# Reading a minibinder's interface with an archaeal thymidylate synthase family protein

The target was an archaeal thymidylate synthase/dCMP hydroxymethylase domain-containing protein, possibly represented here by a single domain. Its binding site spanned several helices and neighbouring loops, with nonpolar and aromatic side chains lying among charged ones.

Target sequence: MKFFSITAFDIPDAWSQVVEKISDEGDVFRIERGSEITNTRKIAMSLEITNPENRPLVHEACPFSAKYVEKYALEYLFIGEKKDSEEYTYGQRLRAPVDQIQRVIERYREYKGDRQNTMLIRRPEDIDSHDPPCLTVLDTELTDNKLHFFVYFRSWDAYAGFPANVAGLQLLKEYMADEIGVSPGKTYAFSKNIHLYERQFEIANEMVHGKRKRPGTWKAEE

Starting minibinder, 65 residues: MKKLTKQEILEIIKEWLDEDLLPIESAKQSDFSEEQKKQIKHAYFKLMYHASLEDNGLDPDNIDF

Predicted starting complex, target first:
């Protein structure tokens, strides 16, 4: 397994660098789950986004708009409820049965040096789930009057998931920073398995290299 | 500078939402003072945080805190 440390300026830059790193350096692995068989290209990584507040939040090549990001953030991160048809939402996990977001805001208002403001999405019983949350923990640190986010994704769709996830988390960070009375800070993200699905290999290559095929992937993905 | 009232903020947000505009970006591009932009952004985030699925998501007319 290959591990990379990536530093990016903003969310569009982070997306471009992560997709490029996976496309150029990621190893191909076959995934078999029931009747579903596909190849992925994956890496493990740590990511620092130094200016995630920079606008736009969404790269122009992204398959969805900034308007979708606000809708995603509302429905999947801010609202503390899930539809009956859903196993979970991140917002529901963050805010029920304990509203961890509100408690972290209150704790930082009381003591800005608090080091215990970790929020959990994953639950112990998720070990038996067929589709447990990809985002497992949302950790925070308040330093130099800036609220930093630290997130772990156990599995992460780099092309279709990352842009909405990171942009939506930035909106949540901005909300929390405003409530605490500080500035929004950096985003740190970690994953043992950030990947592209085989159906995404060609469009991801076009995104980062144009229509020119990369060395090392030529004829391999037939 | 003059702060906006809660009622004025809710009317501004409602107008933008009715026009299918994004309140966070609309406030940033507006001619409001920096303090007024901060008030509008704060109010919009509060509306998002207190939204409910039973009210079909975000509804400025039905959300009070």
């Amino acid at each position: 397994m290959k591990f990379f440390s990536i530093t990016a300026f903003d969310i569009p830059d982070a997306w471009s660098q992560v997709v490029e790193k996976i496309s150029d350096e990621g190893d191909v692995f076959r995934i078999e789950r029931g009747s579903e068989i596909t190849n992925t290209r994956k890496i493990a990584m740590s990511l620092e986004i130094t200016n995630p507040e920079n606008r736009p939040l969404v790269h122009e090549a992204c398959p969805f708009s900034a308007k979708y990001v606000e809708k995603y953030a509302l429905e999947y991160l801010f609202i503390g409820e899930k539809k009956d048809s859903e196993e979970y939402t991140y917002g529901q996990r963050l805010r029920a049965p304990v509203d961890q977001i509100q408690r972290v805001i209150e704790r930082y208002r009381e003591y800005k040096g608090d080091r215990q403001n970790t929020m959990l999405i994953r639950r112990p019983e998720d070990i038996d789930s067929h589709d447990p949350p990809c985002l497992t923990v949302l950790d925070t640190e308040l330093t130099d009057n800036k609220l930093h986010f630290f997130v772990y994704f156990r599995s992460w769709d780099a092309y279709a998931g990352f842009p909405a996830n990171v942009a939506g988390l930035q909106l949540l960070k901005e909300y929390m920073a405003d409530e605490i009375g500080v500035s929004p800070g950096k985003t740190y993200a970690f994953s043992k398995n950030i990947h592209l699905y085989e159906r995404q290999f060609e469009i991801a290559n076009e995104m980062v290299h144009g229509k020119r095929k990369r060395p090392g992937t030529w004829k391999a993905e037939e | 500078m003059k702060k906006l009232t809660k009622q004025e903020i809710l009317e501004i947000i409602k107008e933008w939402l009715d026009e299918d505009l994004l309140p966070i970006e609309s406030a940033k591009q507006s001619d409001f003072s920096e303090e007024q932009k901060k008030q509008i952004k704060h109010a919009y985030f509060k509306l998002m945080y207190h939204a409910s699925l039973e009210d079909n998501g975000l509804d400025p007319d039905n959300i009070d805190f």

All structures and binding effects described here were predicted by computer, and none was measured in a laboratory. At each step, a script made one or more swaps in the parent, meaning the best design so far. Swaps always refer to the binder, and target residues are labelled as such.

## The loop at position 22 and the third helix

Step 1 was p.Leu22His, at a loop leucine that rested against target Ala66, Lys67 and Glu70. I'd call it a heavy loser for predicted binding, and the parent stayed. The variant could not be placed reliably on the target. Polar histidine may have been a poor match for the alanine and the hydrocarbon stems of the two charged residues.

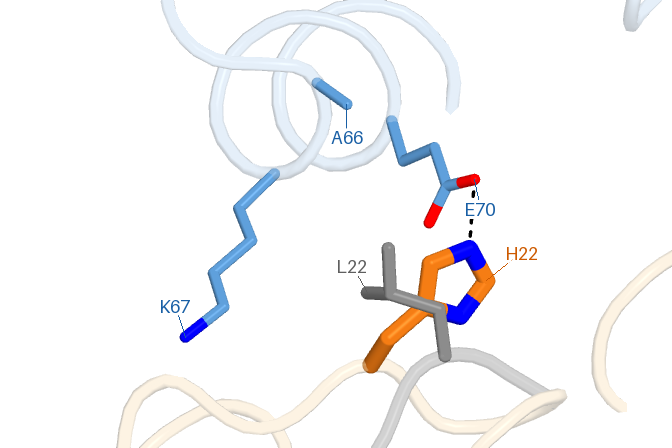
The p.Leu22His swap, with the old side chain gray, the new one orange, and target Ala66, Lys67 and Glu70 blue. Each close-up shows one of several predicted models, with close polar atoms joined by dashes; a bond that most other predictions lack is treated as absent in the text.

Step 2, p.Met48Ile, changed a third-helix methionine nestled against target Ala73, Leu74 and Phe78. My reading of the prediction was that it weakened binding, and it was dropped. No dependable bound structure emerged. Both residues are nonpolar, but isoleucine branches near the backbone and probably could not copy methionine's long, flexible reach.

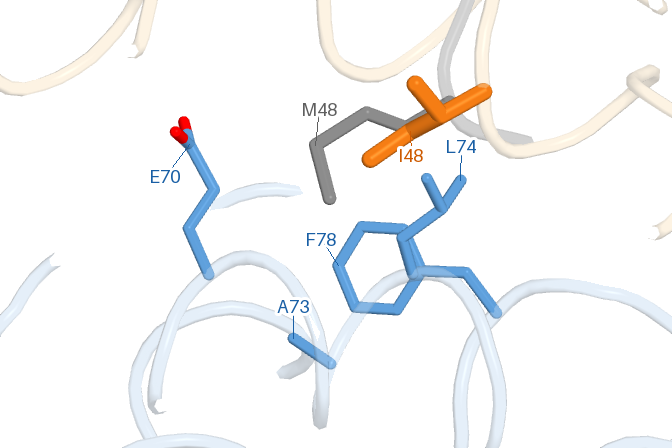
The p.Met48Ile swap beside target Glu70, Ala73, Leu74 and Phe78.

## Around the second helix

Step 3 combined p.Leu22His, p.Ile24His and p.His42Asp. Leu22 lay against target Ala66, Lys67 and Glu70, Ile24 grazed target Arg55, Glu70 and Leu171, and His42 hydrogen-bonded to target Asp178. The bottom line was much poorer predicted binding, so the parent stood. The variant's placement was uncertain. Aspartate might have repelled target Asp178, but p.Leu22His had already done severe damage alone, so the other swaps could not be judged.

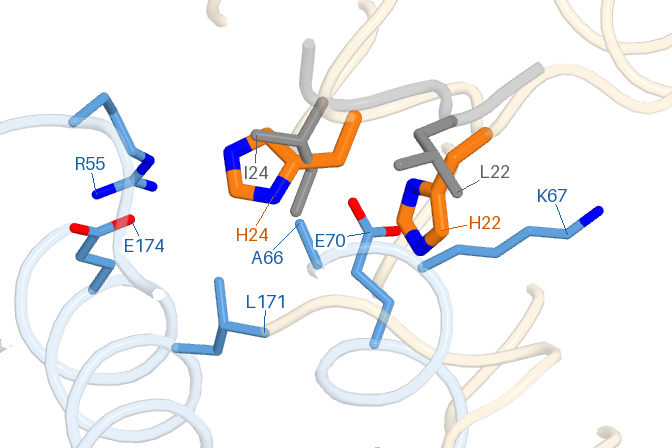
The p.Ile24His and p.Leu22His swaps laid onto the parent's pose, near target Arg55, Lys67, Glu70 and Leu171.

Step 4, p.Ile24Leu, changed only that second-helix isoleucine at the fringe of target Arg55, Glu70 and Leu171. Assessed against the target, the variant showed a gain in predicted affinity and became the parent. Leu24 packed against target Glu70 and Leu171, and its backbone hydrogen-bonded to that glutamate. Moving the side chain's branch outward likely let the helix seat more snugly.

Elsewhere, binder Phe45 reached target Leu171, and binder Lys41 paired with target Glu174 while approaching the like-charged target Arg55. Binder Asp20 and Glu25 lost their salt bridges to target Lys67 and Arg55, apparently an affordable cost.

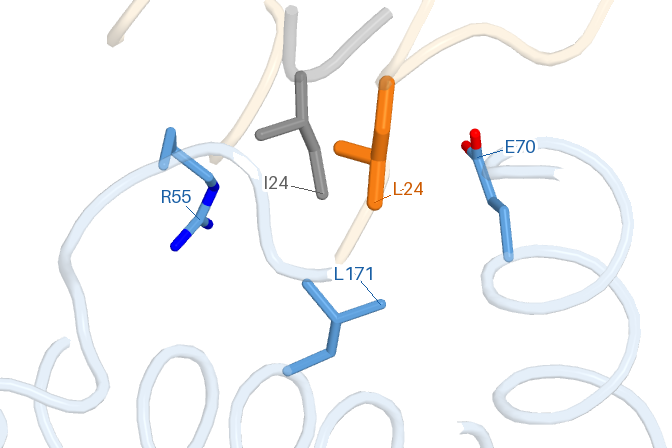
The p.Ile24Leu swap beside target Arg55, Glu70 and Leu171.

## The first helix and the loop at position 53

Step 5, p.Glu11Asp, shortened a first-helix residue with no lasting target contact. Predicted target engagement was comparable to the parent's, and the swap was not kept. Aspartate preserved the charge and likewise stayed clear of the target.

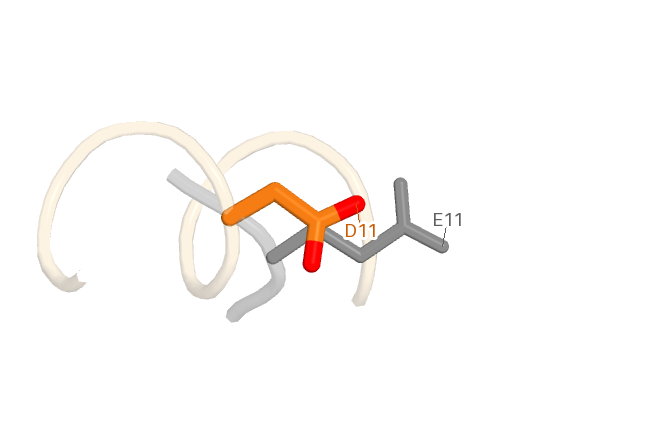
The p.Glu11Asp swap, with no target residue near enough to draw.

Step 6 was p.Leu53Ile. This loop leucine lay along target Ile79, Glu81, Lys82 and Lys83, with its backbone hydrogen-bonded to the glutamate. I'd call the swap neutral for predicted binding, and the parent remained. Isoleucine kept all these contacts, suggesting room for either shape. Additions elsewhere, including a salt bridge from binder Asp20 to target Lys67, brought no evident advantage.

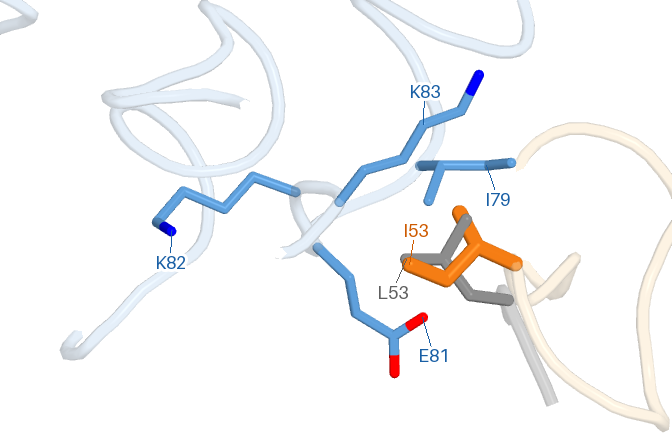
The p.Leu53Ile swap beside target Ile79, Glu81, Lys82 and Lys83.

## Target Arg55, the Glu70 helix and their surroundings

Step 7 joined p.Leu22Tyr, p.Lys41Tyr and p.Met48Ser. Leu22 touched target Lys67 and Glu70, Lys41 bridged to target Glu174 near target Arg55, and Met48 covered target Ala73, Leu74 and Phe78. My estimate from the prediction was greatly weakened binding, and none was retained. The model found no trustworthy placement. Small, polar serine may have left a nonpolar patch bare, though the lost charge or either tyrosine could also have mattered.

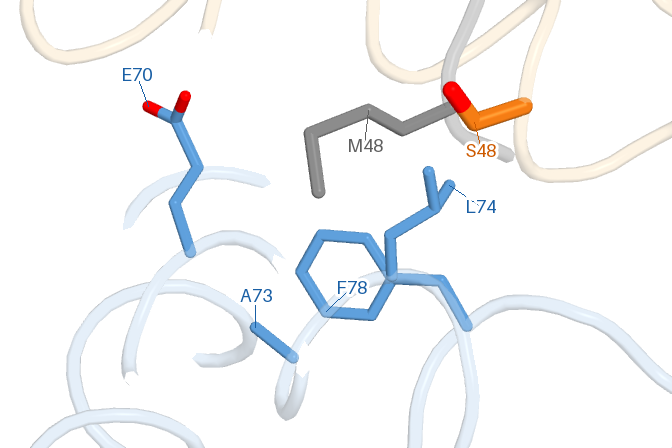
The p.Met48Ser swap beside target Glu70, Ala73, Leu74 and Phe78.

Step 8, p.Lys28Leu, replaced a second-helix lysine that had no consistent target contact in the parent. The bottom line was improved computed binding, and this variant became the parent. Leu28 leaned on target Arg55, while binder Asp20 regained its bridge to target Lys67 and binder Leu22 again touched target Ala66. An uncharged side chain could plausibly lie along the arginine, where a positive lysine would have been repelled.

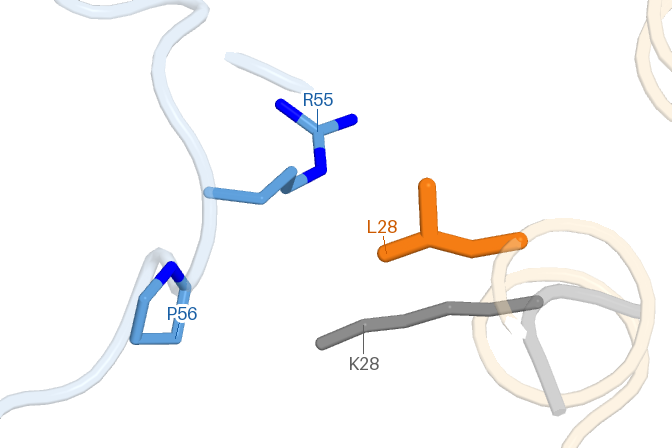
The p.Lys28Leu swap beside target Arg55 and Pro56.

Step 9 repeated p.Glu11Asp on the new parent, where the glutamate still lacked a stable target partner. The variant showed essentially no change in predicted affinity and was set aside. Aspartate again found nothing to engage.

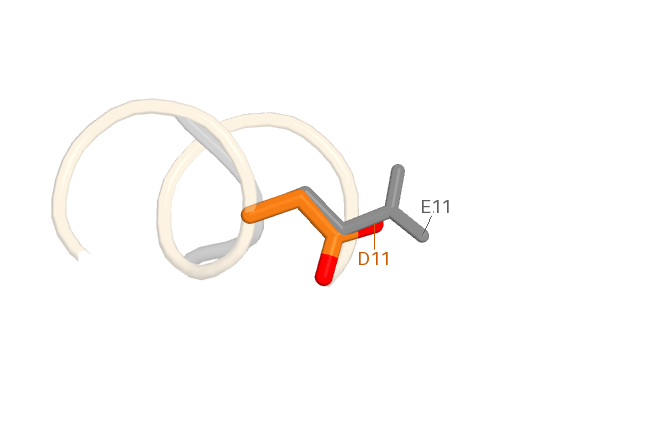
The p.Glu11Asp swap, too far from the target for any of its residues to appear.

Step 10, p.Leu22Phe, returned to the leucine on target Ala66, Lys67 and Glu70. Modelled target engagement improved relative to the parent, and the swap was carried forward. Phe22 kept target Lys67 and Glu70 but exchanged target Ala66 for Lys71, and binder Asp20 lost its salt bridge. The nonpolar ring probably suited the hydrocarbon stems there better than histidine's polar ring had.

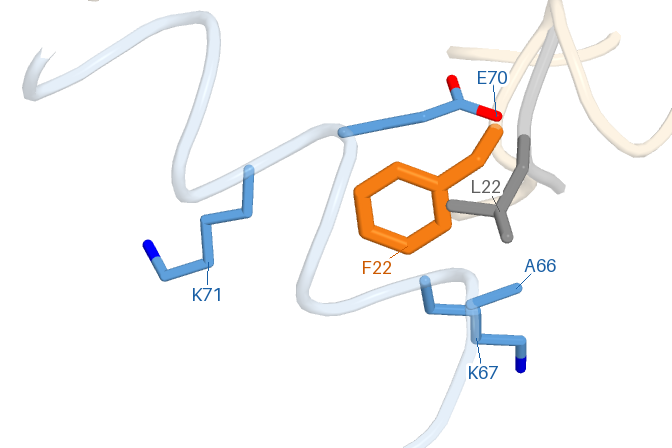
The p.Leu22Phe swap beside target Ala66, Lys67, Glu70 and Lys71.

## The third helix and the flanking contacts

Step 11 combined p.Phe45Lys, p.Ser52Thr and p.Leu53Arg. Phe45 sat among target Phe78, Leu171, Glu174 and Tyr175, Ser52 brushed target Glu81, and Leu53 lined the target loop from Ile79 to Lys83. I'd call this set a heavy loser for predicted binding, and it was discarded. No reliable complex was obtained. Lysine may have buried a charge among nonpolar groups, and arginine may have repelled target Lys82 and Lys83, but neither effect was isolated.

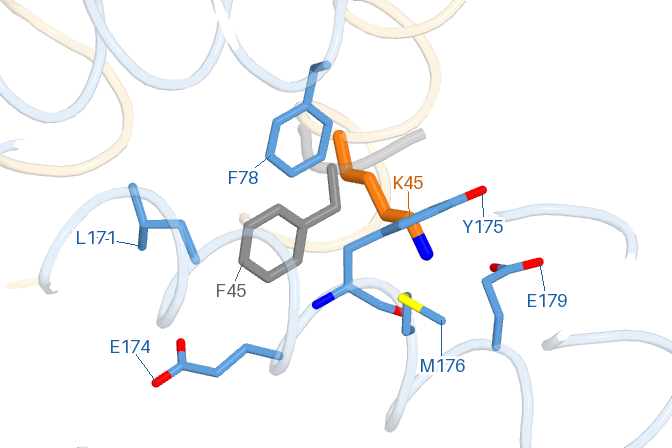
The p.Phe45Lys swap laid onto the parent's pose, near target Phe78, Leu171, Glu174 and Tyr175.

Step 12 brought p.Phe22Ser, p.Met48Leu and p.Tyr49Arg. Phe22 touched target Lys67, Glu70 and Lys71, and Met48 touched target Ala73, Leu74 and Phe78. Tyr49 packed among target Phe78, Arg95, Ile101 and Tyr175, hydrogen-bonding to target Arg95, Asp99 and the Gln102 backbone. I read the prediction as far weaker binding, and the parent stayed. The bound arrangement was unresolved. Trading a well-connected tyrosine for a positive charge beside target Arg95 was a plausible cause, though all three swaps could have contributed.

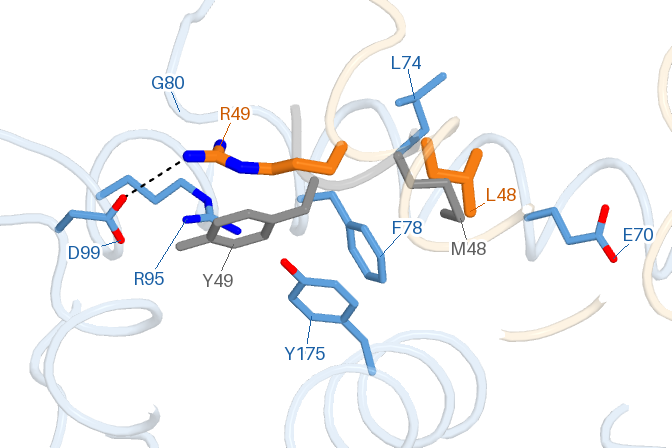
The p.Tyr49Arg and p.Met48Leu swaps near target Leu74, Phe78, Arg95, Asp99 and Tyr175.

Step 13 grouped p.Glu11Asp, p.Phe22Ala and p.Leu28Tyr. Glu11 had no regular target contact, Phe22 lay on target Lys67, Glu70 and Lys71, and Leu28 met target Arg55. The bottom line was improved predicted binding, and all three entered the parent.

Ala22 still touched target Lys67 and Glu70, Tyr28 rested on target Arg55, and Asp11 remained unengaged. Binder Asp20 packed and paired with target Lys67, while binder Glu25 reached target Ala66. Tyrosine may have offered arginine a broader face, or alanine may have let the loop settle closer. Neither was tested alone, whereas p.Glu11Asp had twice looked neutral.

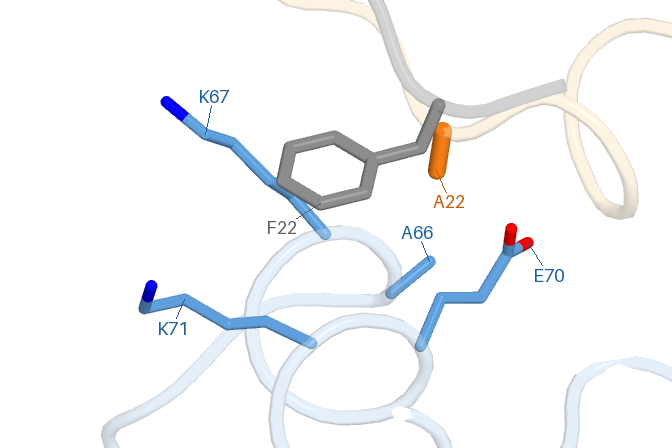
The p.Phe22Ala swap beside target Ala66, Lys67, Glu70 and Lys71.

## Around target Phe78

Step 14, p.Met48Ala, trimmed the methionine spanning target Ala73, Leu74 and Phe78. The variant showed a loss in computed affinity and was rejected. Of those partners, alanine reached only Phe78, and a salt bridge gained between binder Lys41 and target Glu174 did not compensate. This patch appeared to need length as well as nonpolar character.

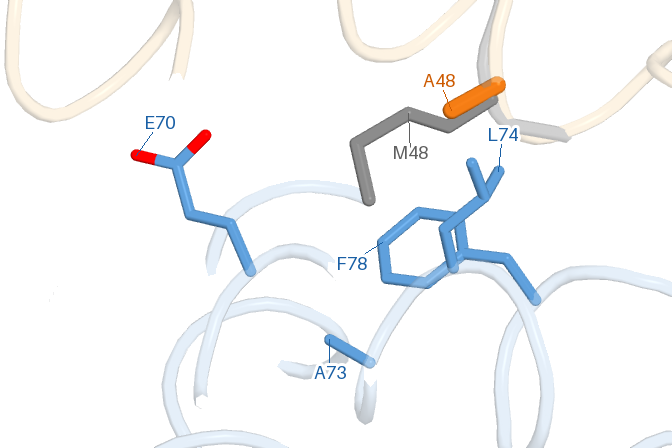
The p.Met48Ala swap beside target Glu70, Ala73, Leu74 and Phe78.

Step 15, p.Phe45Leu, removed the ring lying among target Phe78, Leu171, Glu174 and Tyr175. Predicted engagement was comparable to that of the parent, which was retained. Leucine held the same partners, while binder Lys41 paired with target Glu174 and binder Lys46 touched target Tyr175. Nonpolar bulk seemed sufficient here even without a ring.

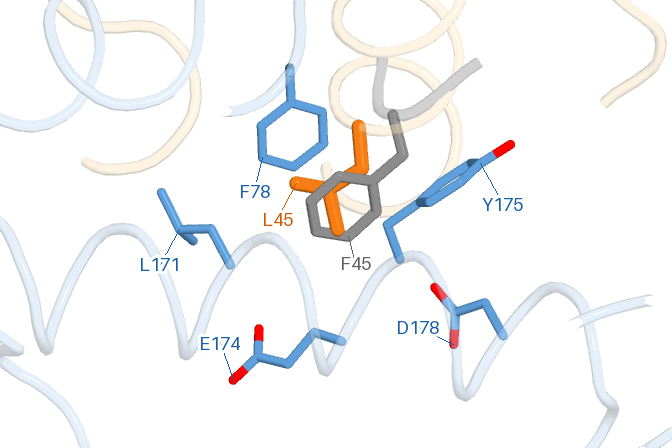
The p.Phe45Leu swap beside target Phe78, Leu171, Glu174 and Tyr175.

Step 16 combined p.Phe45Thr, p.Tyr49Val and p.Leu53Phe. Phe45 and Tyr49 both contacted target Phe78 and Tyr175, the tyrosine also making its hydrogen bonds, and Leu53 lined the target loop around Glu81. I'd call the combination a major loser for modelled binding, and it was dropped.

Thr45 lost target Leu171 and Glu174. Val49 kept the backbone hydrogen bond to target Arg95 but lost the side-chain bonds and the packing on target Arg95 and Ile101. Phe53 added target Glu75 but gave up the backbone bond to target Glu81. Together these losses probably outweighed the new contacts made by binder Lys41 and His42.

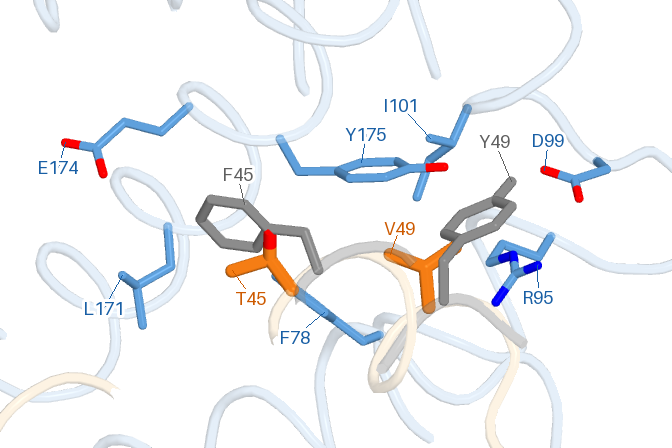
The p.Tyr49Val and p.Phe45Thr swaps near target Phe78, Arg95, Asp99, Ile101, Leu171 and Tyr175.

Step 17, p.Ser52Asn, changed a loop serine that skimmed target Glu81. My reading was that predicted binding stayed about the same, and the serine remained. Asparagine only brushed target Ile79 and Glu81, consistent with a peripheral position.

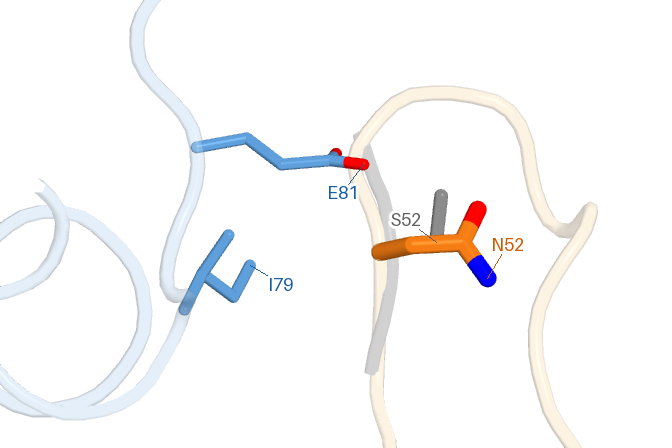
The p.Ser52Asn swap beside target Ile79 and Glu81.

Step 18 joined p.Ser30Lys, p.Met48Leu and p.Tyr49Arg. Loop residue Ser30 had no persistent target contact, Met48 covered target Ala73, Leu74 and Phe78, and Tyr49 bonded to target Arg95, Asp99 and Gln102. The bottom line was far poorer predicted binding, leaving the parent in place. No convincing placement emerged. The swaps at 48 and 49 were shared with step 12, which cast suspicion on that pair without separating them.

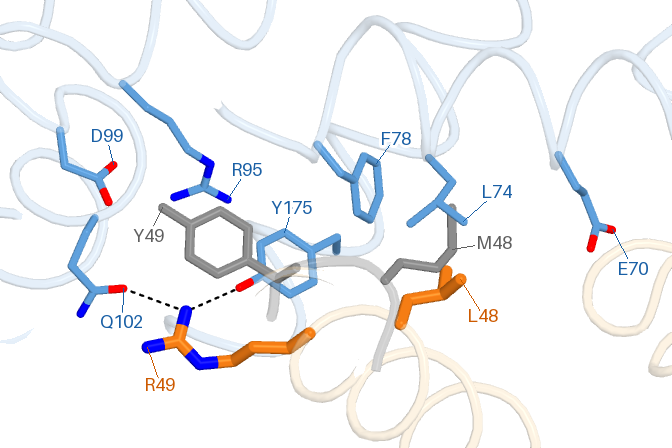
The p.Tyr49Arg and p.Met48Leu swaps near target Leu74, Phe78, Arg95, Asp99, Gln102 and Tyr175.

## The interface as a whole

The best-ranked design came from step 13 and was predicted to bind far better than the start. It differed from the start by p.Glu11Asp, p.Leu22Ala, p.Ile24Leu and p.Lys28Tyr, and its interface was modelled with confidence.

Final sequence: MKKLTKQEILDIIKEWLDEDLAPLESAYQSDFSEEQKKQIKHAYFKLMYHASLEDNGLDPDNIDF

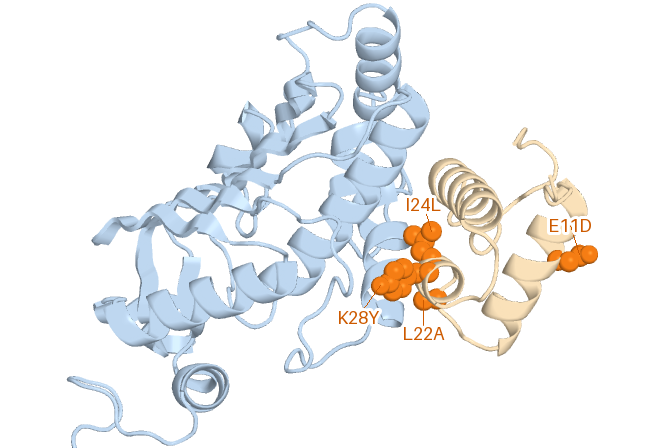
The final complex, with the target pale blue, the binder pale orange, and side chains that differ from the start as orange spheres.

The predictions favored a third helix anchored around target Phe78. It carried phenylalanine or leucine at binder position 45, long and flexible methionine at 48, and tyrosine at 49 for both packing and hydrogen bonds. Leucine or isoleucine at 53 suited the neighbouring target loop. Binder Asp20, His42 and Lys46 supplied polar contacts whose individual worth went untested.

On the second helix, the predictions favored leucine over isoleucine at 24 and an uncharged leucine or tyrosine at 28, against target Arg55. Binder position 22 accepted nonpolar residues of quite different sizes, although alanine was seen only alongside other swaps. Conservative swaps at 11 and 52 mattered little.

The predictions argued against histidine at 22 and isoleucine or alanine at 48. With less certainty, because the swaps came in groups, they also argued against positive charges at 45, 49 and 53, and against small side chains at 45 and 49.